The binder in this study, a nanobody, covered a mixed surface on a type II toxin-antitoxin system RelE/ParE family toxin from Peptococcus. On one side lay a helical face carrying both charged and hydrophobic side chains, and beside it ran strands and loops with several lysines and arginines. All structures and outcomes here were computed, and none was tested in the laboratory.

The target sequence, possibly a single domain of the protein, was: METVLLDDNRQLAQFLKQQRVSQEVFLQRALVRYRDVVRLHPEKIKTVPGAKHKGAMIFEFKLPFEAYRSFRVAFVRQDRQLRIIFASHEIKKKEFTKALKKTALVD

The starting nanobody sequence was: EVQLQESGGGLVQAGGSLRLSCAASGRTDSLDILGWFRQAPGKEREFVAEISFVSGTTYYADSVKGRFTISRDNAKNTVYLQMNSLKPEDTAVYYCAADDWFSDDDFYWGQGTQVTVSS

Modelled complex:
Amino acid sequence: METVLLDDNRQLAQFLKQQRVSQEVFLQRALVRYRDVVRLHPEKIKTVPGAKHKGAMIFEFKLPFEAYRSFRVAFVRQDRQLRIIFASHEIKKKEFTKALKKTALVD
Amino acid sequence: EVQLQESGGGLVQAGGSLRLSCAASGRTDSLDILGWFRQAPGKEREFVAEISFVSGTTYYADSVKGRFTISRDNAKNTVYLQMNSLKPEDTAVYYCAADDWFSDDDFYWGQGTQVTVSS
Repeated sequence: METVLLDDNRQLAQFLKQQRVSQEVFLQRALVRYRDVVRLHPEKIKTVPGAKHKGAMIFEFKLPFEAYRSFRVAFVRQDRQLRIIFASHEIKKKEFTKALKKTALVD
Repeated sequence: EVQLQESGGGLVQAGGSLRLSCAASGRTDSLDILGWFRQAPGKEREFVAEISFVSGTTYYADSVKGRFTISRDNAKNTVYLQMNSLKPEDTAVYYCAADDWFSDDDFYWGQGTQVTVSS
């Protein structure tokens, strides 16, 4: 069973503040969704091509919220831990990747 | 692709009830969330209710809580909206909307069904 953590960084903190979502709620929703994706559609957990965070491969998935509000989430894996490093309301994969690659989170 | 077909709209007196249906067809094995939006004349389309095809979790707009109930039949790829205690302000075109696991694009939409609530 994997442990899910939120990375302590300003990009993610600012996003959650702007969306008026607590870190605790966001983490819980992301964990539930990640488990469902792995169980039902594991092929949807894909790398972000050409992007690494402190040497680790970056992965992403779509995270729905209530009232058809959706985010896309980027994370890195460590053994049995998953650390979420970035999120955006841009759900289109190409635009999400562009936004992520403009941050200091990508090597 | 997913196609959505609404049914069950009509004219009803205030205080009455209607049940809307939305049947999904096409690539339905990837359905994630289905639900309803509505649009009154001269107004923006607004969210009404949603249900997860995975968990059955529901969510409602404040304006319909306690009066409307969304439910699903996964075997038929169909969601229902039971609308009770209808008010004239519920008058709108009701659109079914779907999100799926694989789409990176906008939602799928039905063509709409008219609900008219007379006083």

Residues are numbered sequentially along each chain, not by an antibody scheme. Every replacement was made in the binder, and each variant was compared with the working design, the best one up to that point.

Ser103Ile, in CDR3, ranked worse than the starting design. Ser103 had made a backbone hydrogen bond with target Lys62, and the variant could not be placed reliably on the target. Isoleucine keeps the same backbone atoms, but its branched side chain may have disfavored the loop shape that presented them.

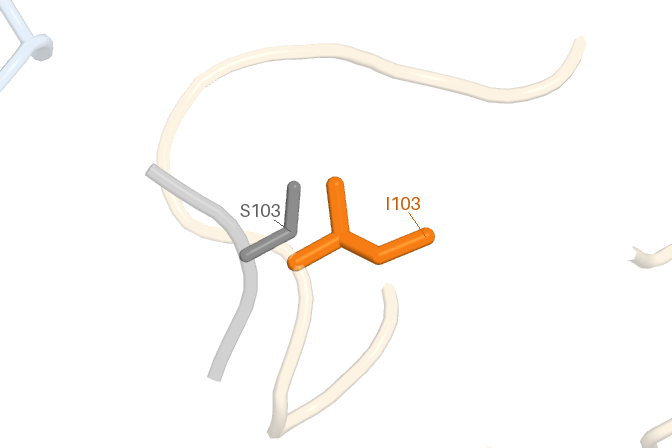
Ser103Ile, with no target residue near enough to draw; in the close-ups, old side chains are gray, new ones orange and target residues blue. Each close-up shows one of several predicted models, with close polar atoms joined by dashes; a bond that most other predictions lack is treated as absent in the text.

Leu34Met, in CDR1, was predicted to bind worse. Leu34 had only grazed target Tyr68, and no dependable binding arrangement emerged with methionine. So slight a contact did not explain the decline.

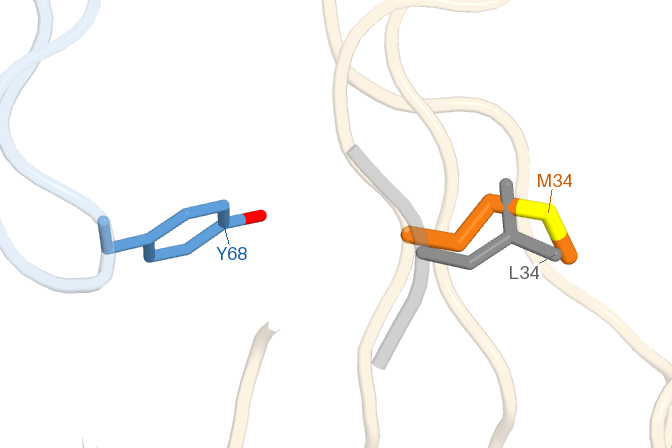
Leu34Met beside target Tyr68.

For Asp32Glu in CDR1 with Tyr59Ile in CDR2, the predicted effect was negative. Asp32 had formed a salt bridge with target Arg33, while Tyr59 had rested against target Glu66 and Ala67. Glutamate extends the charge outward and isoleucine gives up a flat ring, so either could have left the complex as uncertain as it was.

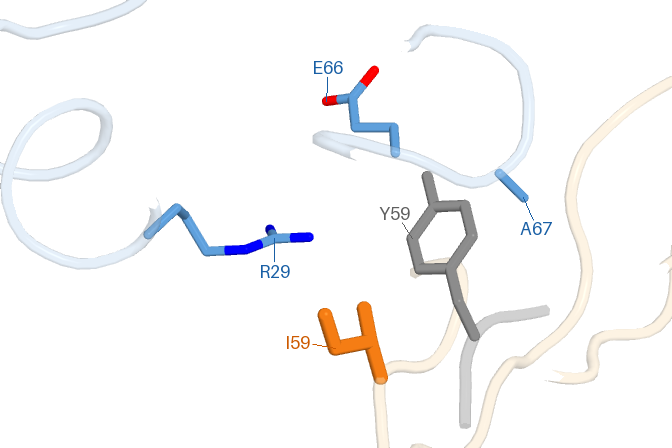
Tyr59Ile with target Arg29, Glu66 and Ala67.

Gly35Arg in CDR1, combined with Tyr59Phe, ranked worse. Gly35 had made a backbone hydrogen bond with target Tyr68, and the variant had no trustworthy placement. A long arginine might have crowded that close approach, although Tyr59 also lost its hydroxyl near target Glu66 and Ala67.

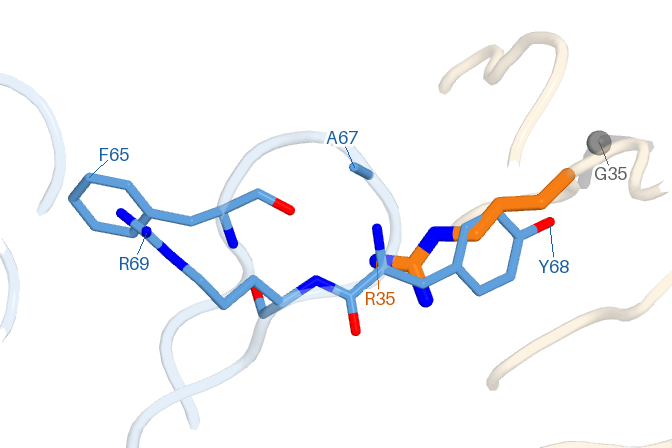
Gly35Arg laid onto the earlier design's pose, with target Phe65, Ala67, Tyr68 and Arg69.

Asp29Ser and Asp32Ser, both in CDR1, were together predicted to bind far better, and this variant became the working design. Asp29 had brushed target His41, whereas Ser29 kept no regular contact. At binder position 32, a hydrogen bond replaced the salt bridge to target Arg33.

The whole nanobody also shifted. Target Tyr68 lost its contacts with binder Ile33, Gly35 and Phe47 and met framework Arg45, while binder Phe47 and Glu50 made new contacts with target Glu66. The gain may have come from this reseating, with a small serine still able to engage the arginine.

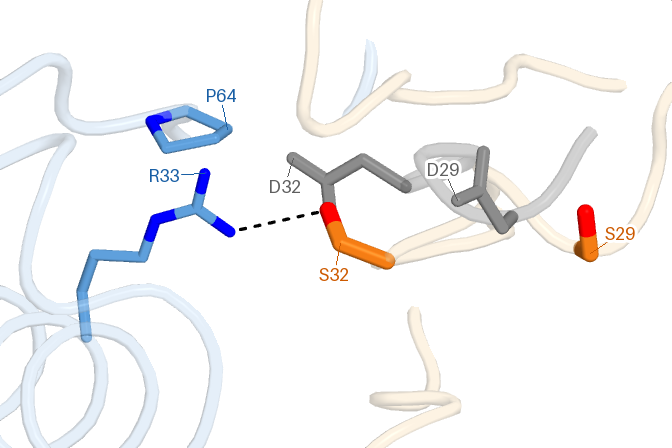
Asp32Ser and Asp29Ser, with target Arg33 and Pro64.

Asp106Asn, in CDR3, ranked far worse. Asp106 had hydrogen-bonded to the side chain and backbone of target Ser70 and lain against target Arg69 and Ile91. Asn106 held none of these contacts, and binder Asp105 lost its backbone hydrogen bond with target Lys62. In this design, the charge may have helped keep the loop against a basic patch.

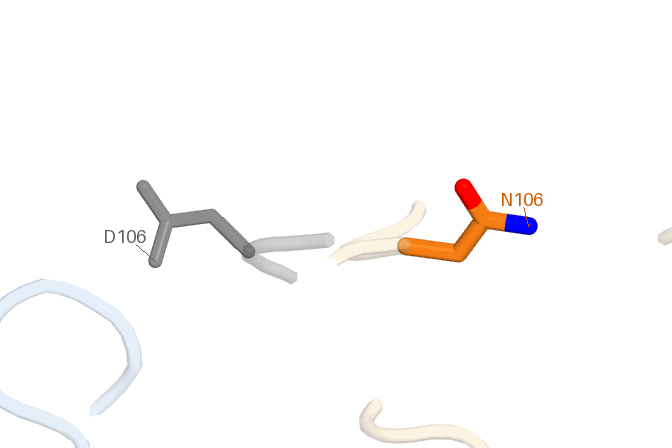
Asp106Asn, with the old binder laid onto the new pose and no target residue near enough to draw.

Ser32Gly paired with Asp104Glu in CDR3 had a strongly negative predicted effect, and the binder's position became uncertain. Glycine removed the hydroxyl available to target Arg33, while glutamate lengthened the side chain that had formed a salt bridge with target Arg72. Their contributions could not be separated.

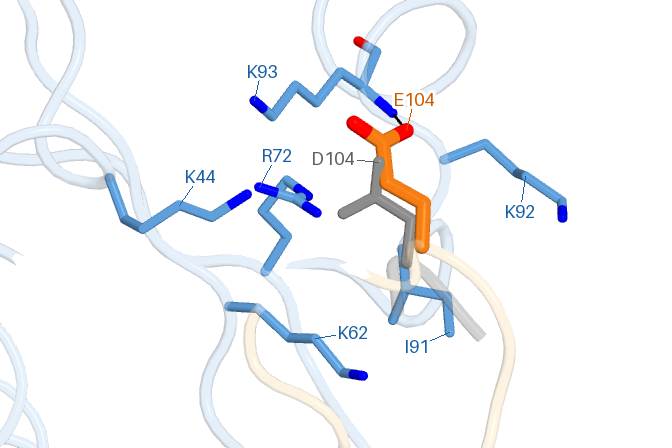
Asp104Glu among target Lys62, Arg72, Lys92 and Lys93.

Ile33Val in CDR1 and Trp101Leu in CDR3 left the ranking about unchanged. Valine kept isoleucine's contact with target Pro64. Trp101 had spread across target Arg33, Asp36, Val37 and His41, whereas the smaller leucine met Leu40 and His41 on that face. Contacts elsewhere were both gained and lost, perhaps evening out, and the pair was set aside.

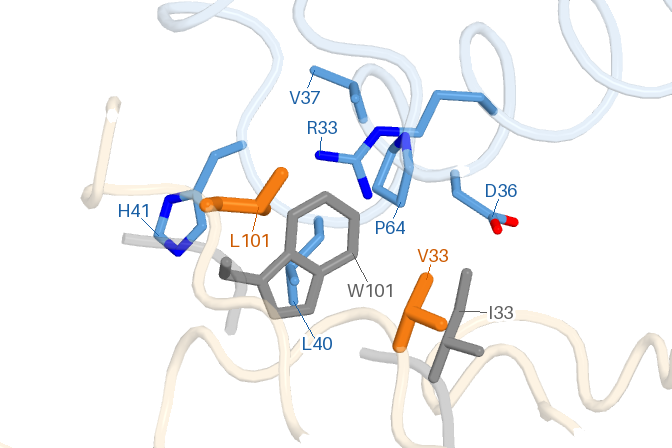
Trp101Leu and Ile33Val, with target Arg33, Val37, Leu40, His41 and Pro64.

Ser29Asp, which restored the original residue, was predicted to bind about as well as the working design, and Ser29 stayed. Neither side chain engaged the target consistently. This pointed to Asp32Ser as the likely source of the earlier gain.

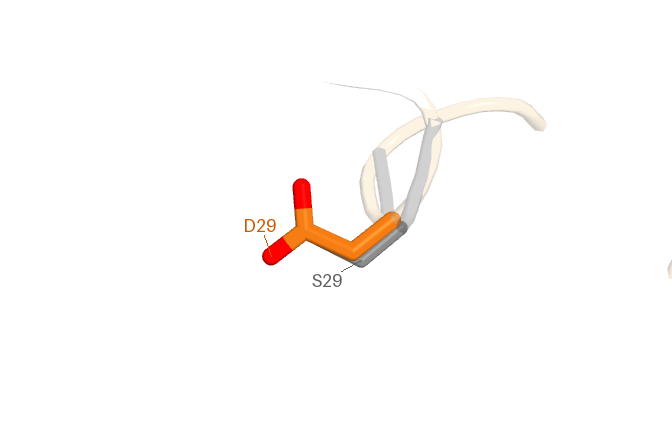
Ser29Asp, with no target residue near enough to draw.

With Ile33Leu, the predicted effect was neutral, so isoleucine remained. Both side chains leaned on target Pro64, suggesting that this hydrophobic contact was not particular about branching.

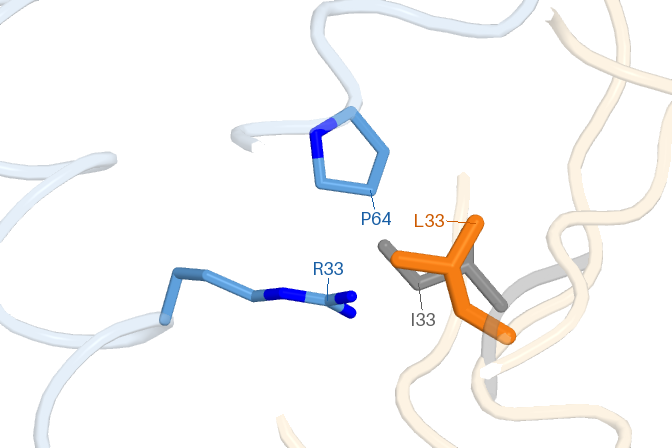
Ile33Leu near target Arg33 and Pro64.

Ser32Gly together with Tyr59His ranked far worse. Ser32 had bonded to target Arg33, and Tyr59, since the shift, had lain against target Arg29. No reliable complex was found without them. Both variants containing Gly32 had now done badly, which hinted that the serine mattered, though each carried a second replacement.

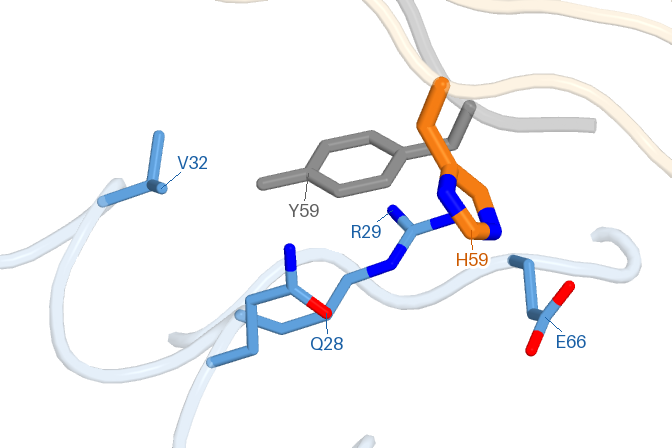
Tyr59His with target Gln28, Arg29, Val32 and Glu66.

Ser52Ala in CDR2 and Asp100Asn in CDR3 were predicted to bind far worse, with no settled placement. Ser52 had made only fleeting contact with target Asp36, as had Asp100 with target Lys62. Losing a hydroxyl near an acid or a negative charge near a lysine could be costly, but these faint contacts did not account for so large a drop.

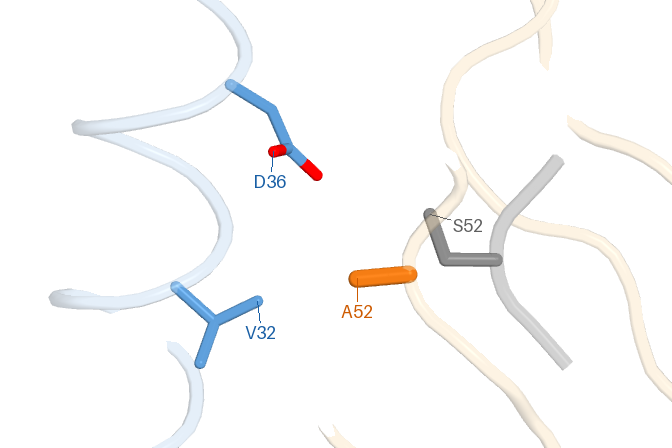
Ser52Ala near target Val32 and Asp36.

Phe107Trp, in CDR3, ranked better and was carried forward. Phe107 had nestled against target Pro64, Ala67, Tyr68 and Arg69. Tryptophan kept those contacts, reached target Phe65 and added a hydrogen bond to the backbone of target Arg69. Its larger ring and NH donor appeared to suit a site offering both nonpolar surface and exposed backbone. Binder Arg45 also gained a backbone hydrogen bond with target Tyr68, while binder Asp106 lost its bond to the backbone of target Ser70.

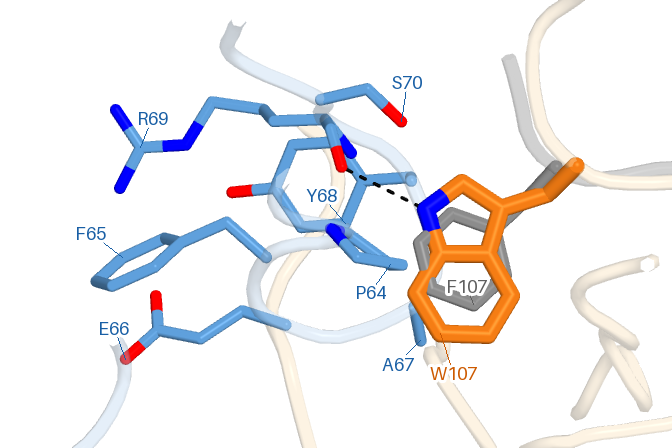
Phe107Trp against the target stretch from Pro64 to Ser70.

The predicted effect of Phe102Ser with Trp107Leu, both in CDR3, was strongly negative. Phe102 had rested on target His41, and Trp107 had covered much of the target stretch from Pro64 to Arg69. With both rings gone, the binder could not be positioned with confidence. Lost aromatic surface was a plausible cause, though neither replacement was tested alone.

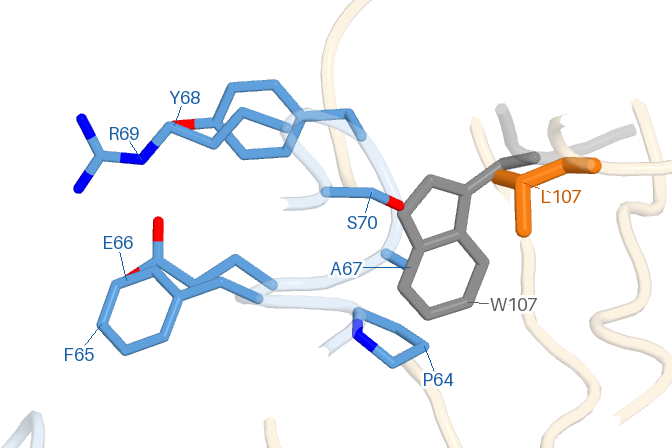
Trp107Leu with the target stretch from Pro64 to Ser70.

Ile33Val and Trp101Leu, tried again with Trp107 now present, were predicted to bind better, and both entered the working design. Val33 only skimmed target Arg33 and Pro64. Leu101 gave up tryptophan's contacts with target Arg33 and Asp36, kept Val37 and His41, and added Leu40 and Lys44.

Binder Phe102 also gained side-chain contact and a backbone hydrogen bond with target Lys44, and framework Trp109 bonded to the backbone of target Ala67. The smaller side chains may have let CDR3 settle more snugly. Since this pair had been neutral before, its benefit seemed to depend on Trp107.

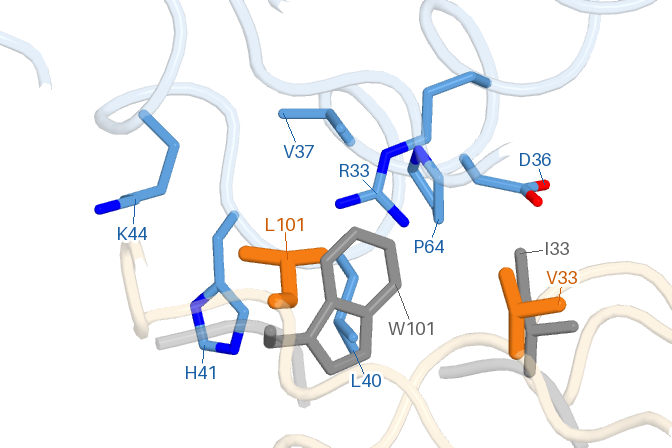
Trp101Leu and Ile33Val, with target Arg33, Val37, Leu40, His41, Lys44 and Pro64.

Glu50Asp, in CDR2, ranked worse. Glu50 had hydrogen-bonded to the backbone of target Glu66 and Ala67, but the shorter aspartate formed a salt bridge with target Arg29 instead. Binder Phe37 and Arg45 also lost interactions with target Tyr68. The new charge pair apparently did not make up for a looser hold on that loop.

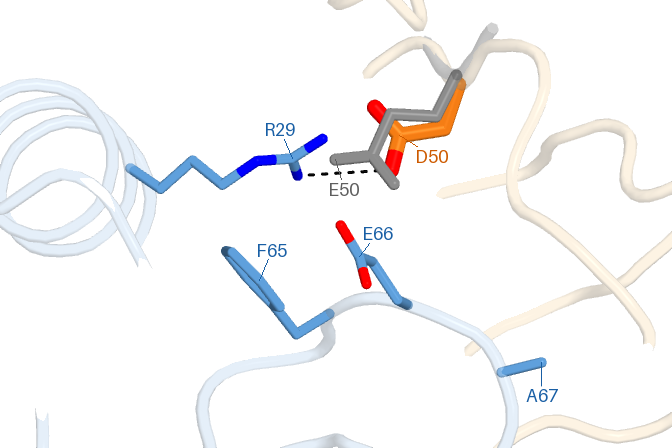
Glu50Asp with target Arg29, Phe65, Glu66 and Ala67.

Leu34Met, repeated in this later design, had no appreciable predicted effect and was not kept. Neither residue touched the target consistently, so the earlier penalty seemed not to be a general property of methionine here.

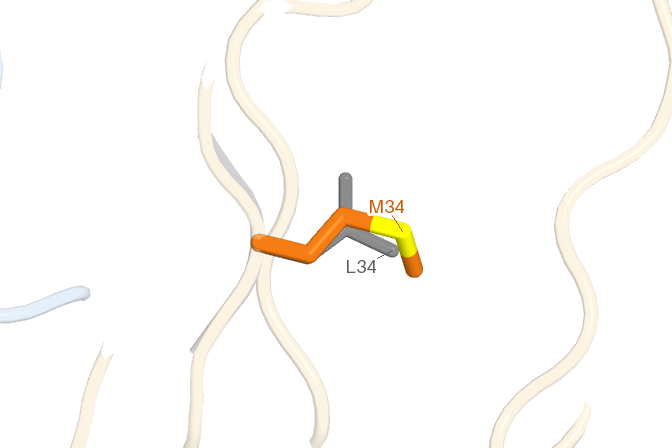
Leu34Met, with no target residue near enough to draw.

Thr57Val in CDR2 with Asp106Asn ranked about level, leaving the working design as it was. Valine, similar in shape to threonine, still sat against target Val32. Asn106 retained the hydrogen bond to target Ser70 but lost contact with target Ile91.

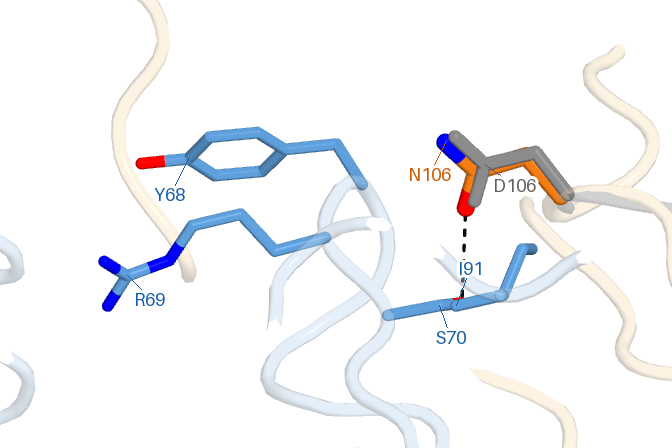
Asp106Asn with target Tyr68, Arg69, Ser70 and Ile91.

Asp106Asn alone was predicted to bind about equally well and was not adopted. The amide again bonded to target Ser70 and missed Ile91, while binder Phe102 lost its backbone bond with target Lys44. The replacement that had been so costly earlier was now tolerated, perhaps because Trp107 and the other retained changes held the loop in place.

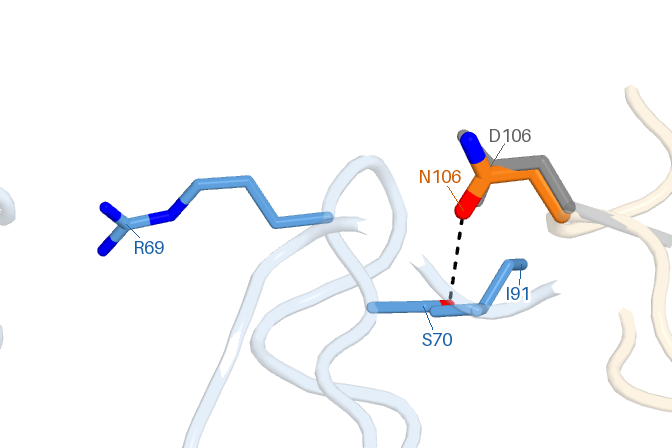
Asp106Asn near target Arg69, Ser70 and Ile91.

The best design overall carried Asp29Ser, Asp32Ser, Ile33Val, Trp101Leu and Phe107Trp. It ranked far better than the start and had a confidently predicted interface.

Its sequence was: EVQLQESGGGLVQAGGSLRLSCAASGRTSSLSVLGWFRQAPGKEREFVAEISFVSGTTYYADSVKGRFTISRDNAKNTVYLQMNSLKPEDTAVYYCAADDLFSDDDWYWGQGTQVTVSS

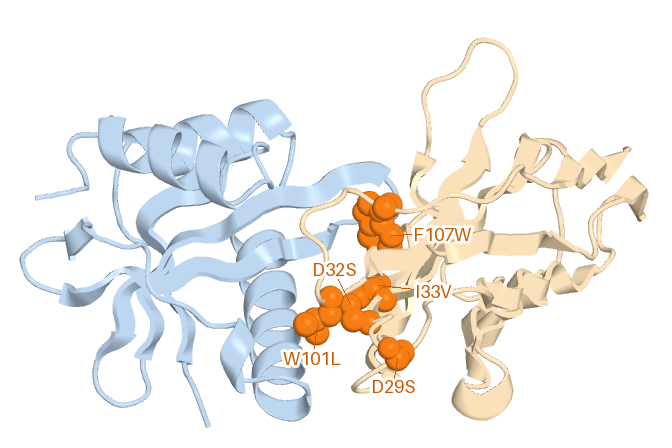
The whole final complex, with the target pale blue, the binder pale orange and side chains that differ from the start as orange spheres.

Taken together, the predictions favored a firm hold on the target stretch from Pro64 to Arg69. That meant a large aromatic hydrogen-bond donor at binder position 107 and a glutamate at 50, long enough to reach the target backbone, supported by framework Phe37, Arg45, Phe47 and Trp109. On the helical face, they favored a small polar serine at binder position 32 for target Arg33. Leu101 beside Phe102 suited the patch from target Val37 to Lys44, at least alongside Val33 and Trp107.

Toward the basic patch, the favored design kept binder Asp99, Asp104 and Asp105 paired with target Lys62, Arg72 and Lys92, respectively, and a hydrogen-bonding side chain at 106 for target Ser70. Binder positions 29 and 57 looked tolerant, as did 33 among the aliphatic residues tried. The predictions argued against isoleucine at 103 and a shortened acid at 50. Less surely, because these came only in pairs, they argued against glycine at 32, arginine at 35, Ser52Ala with Asp100Asn, replacing Tyr59, and stripping the rings from 102 and 107.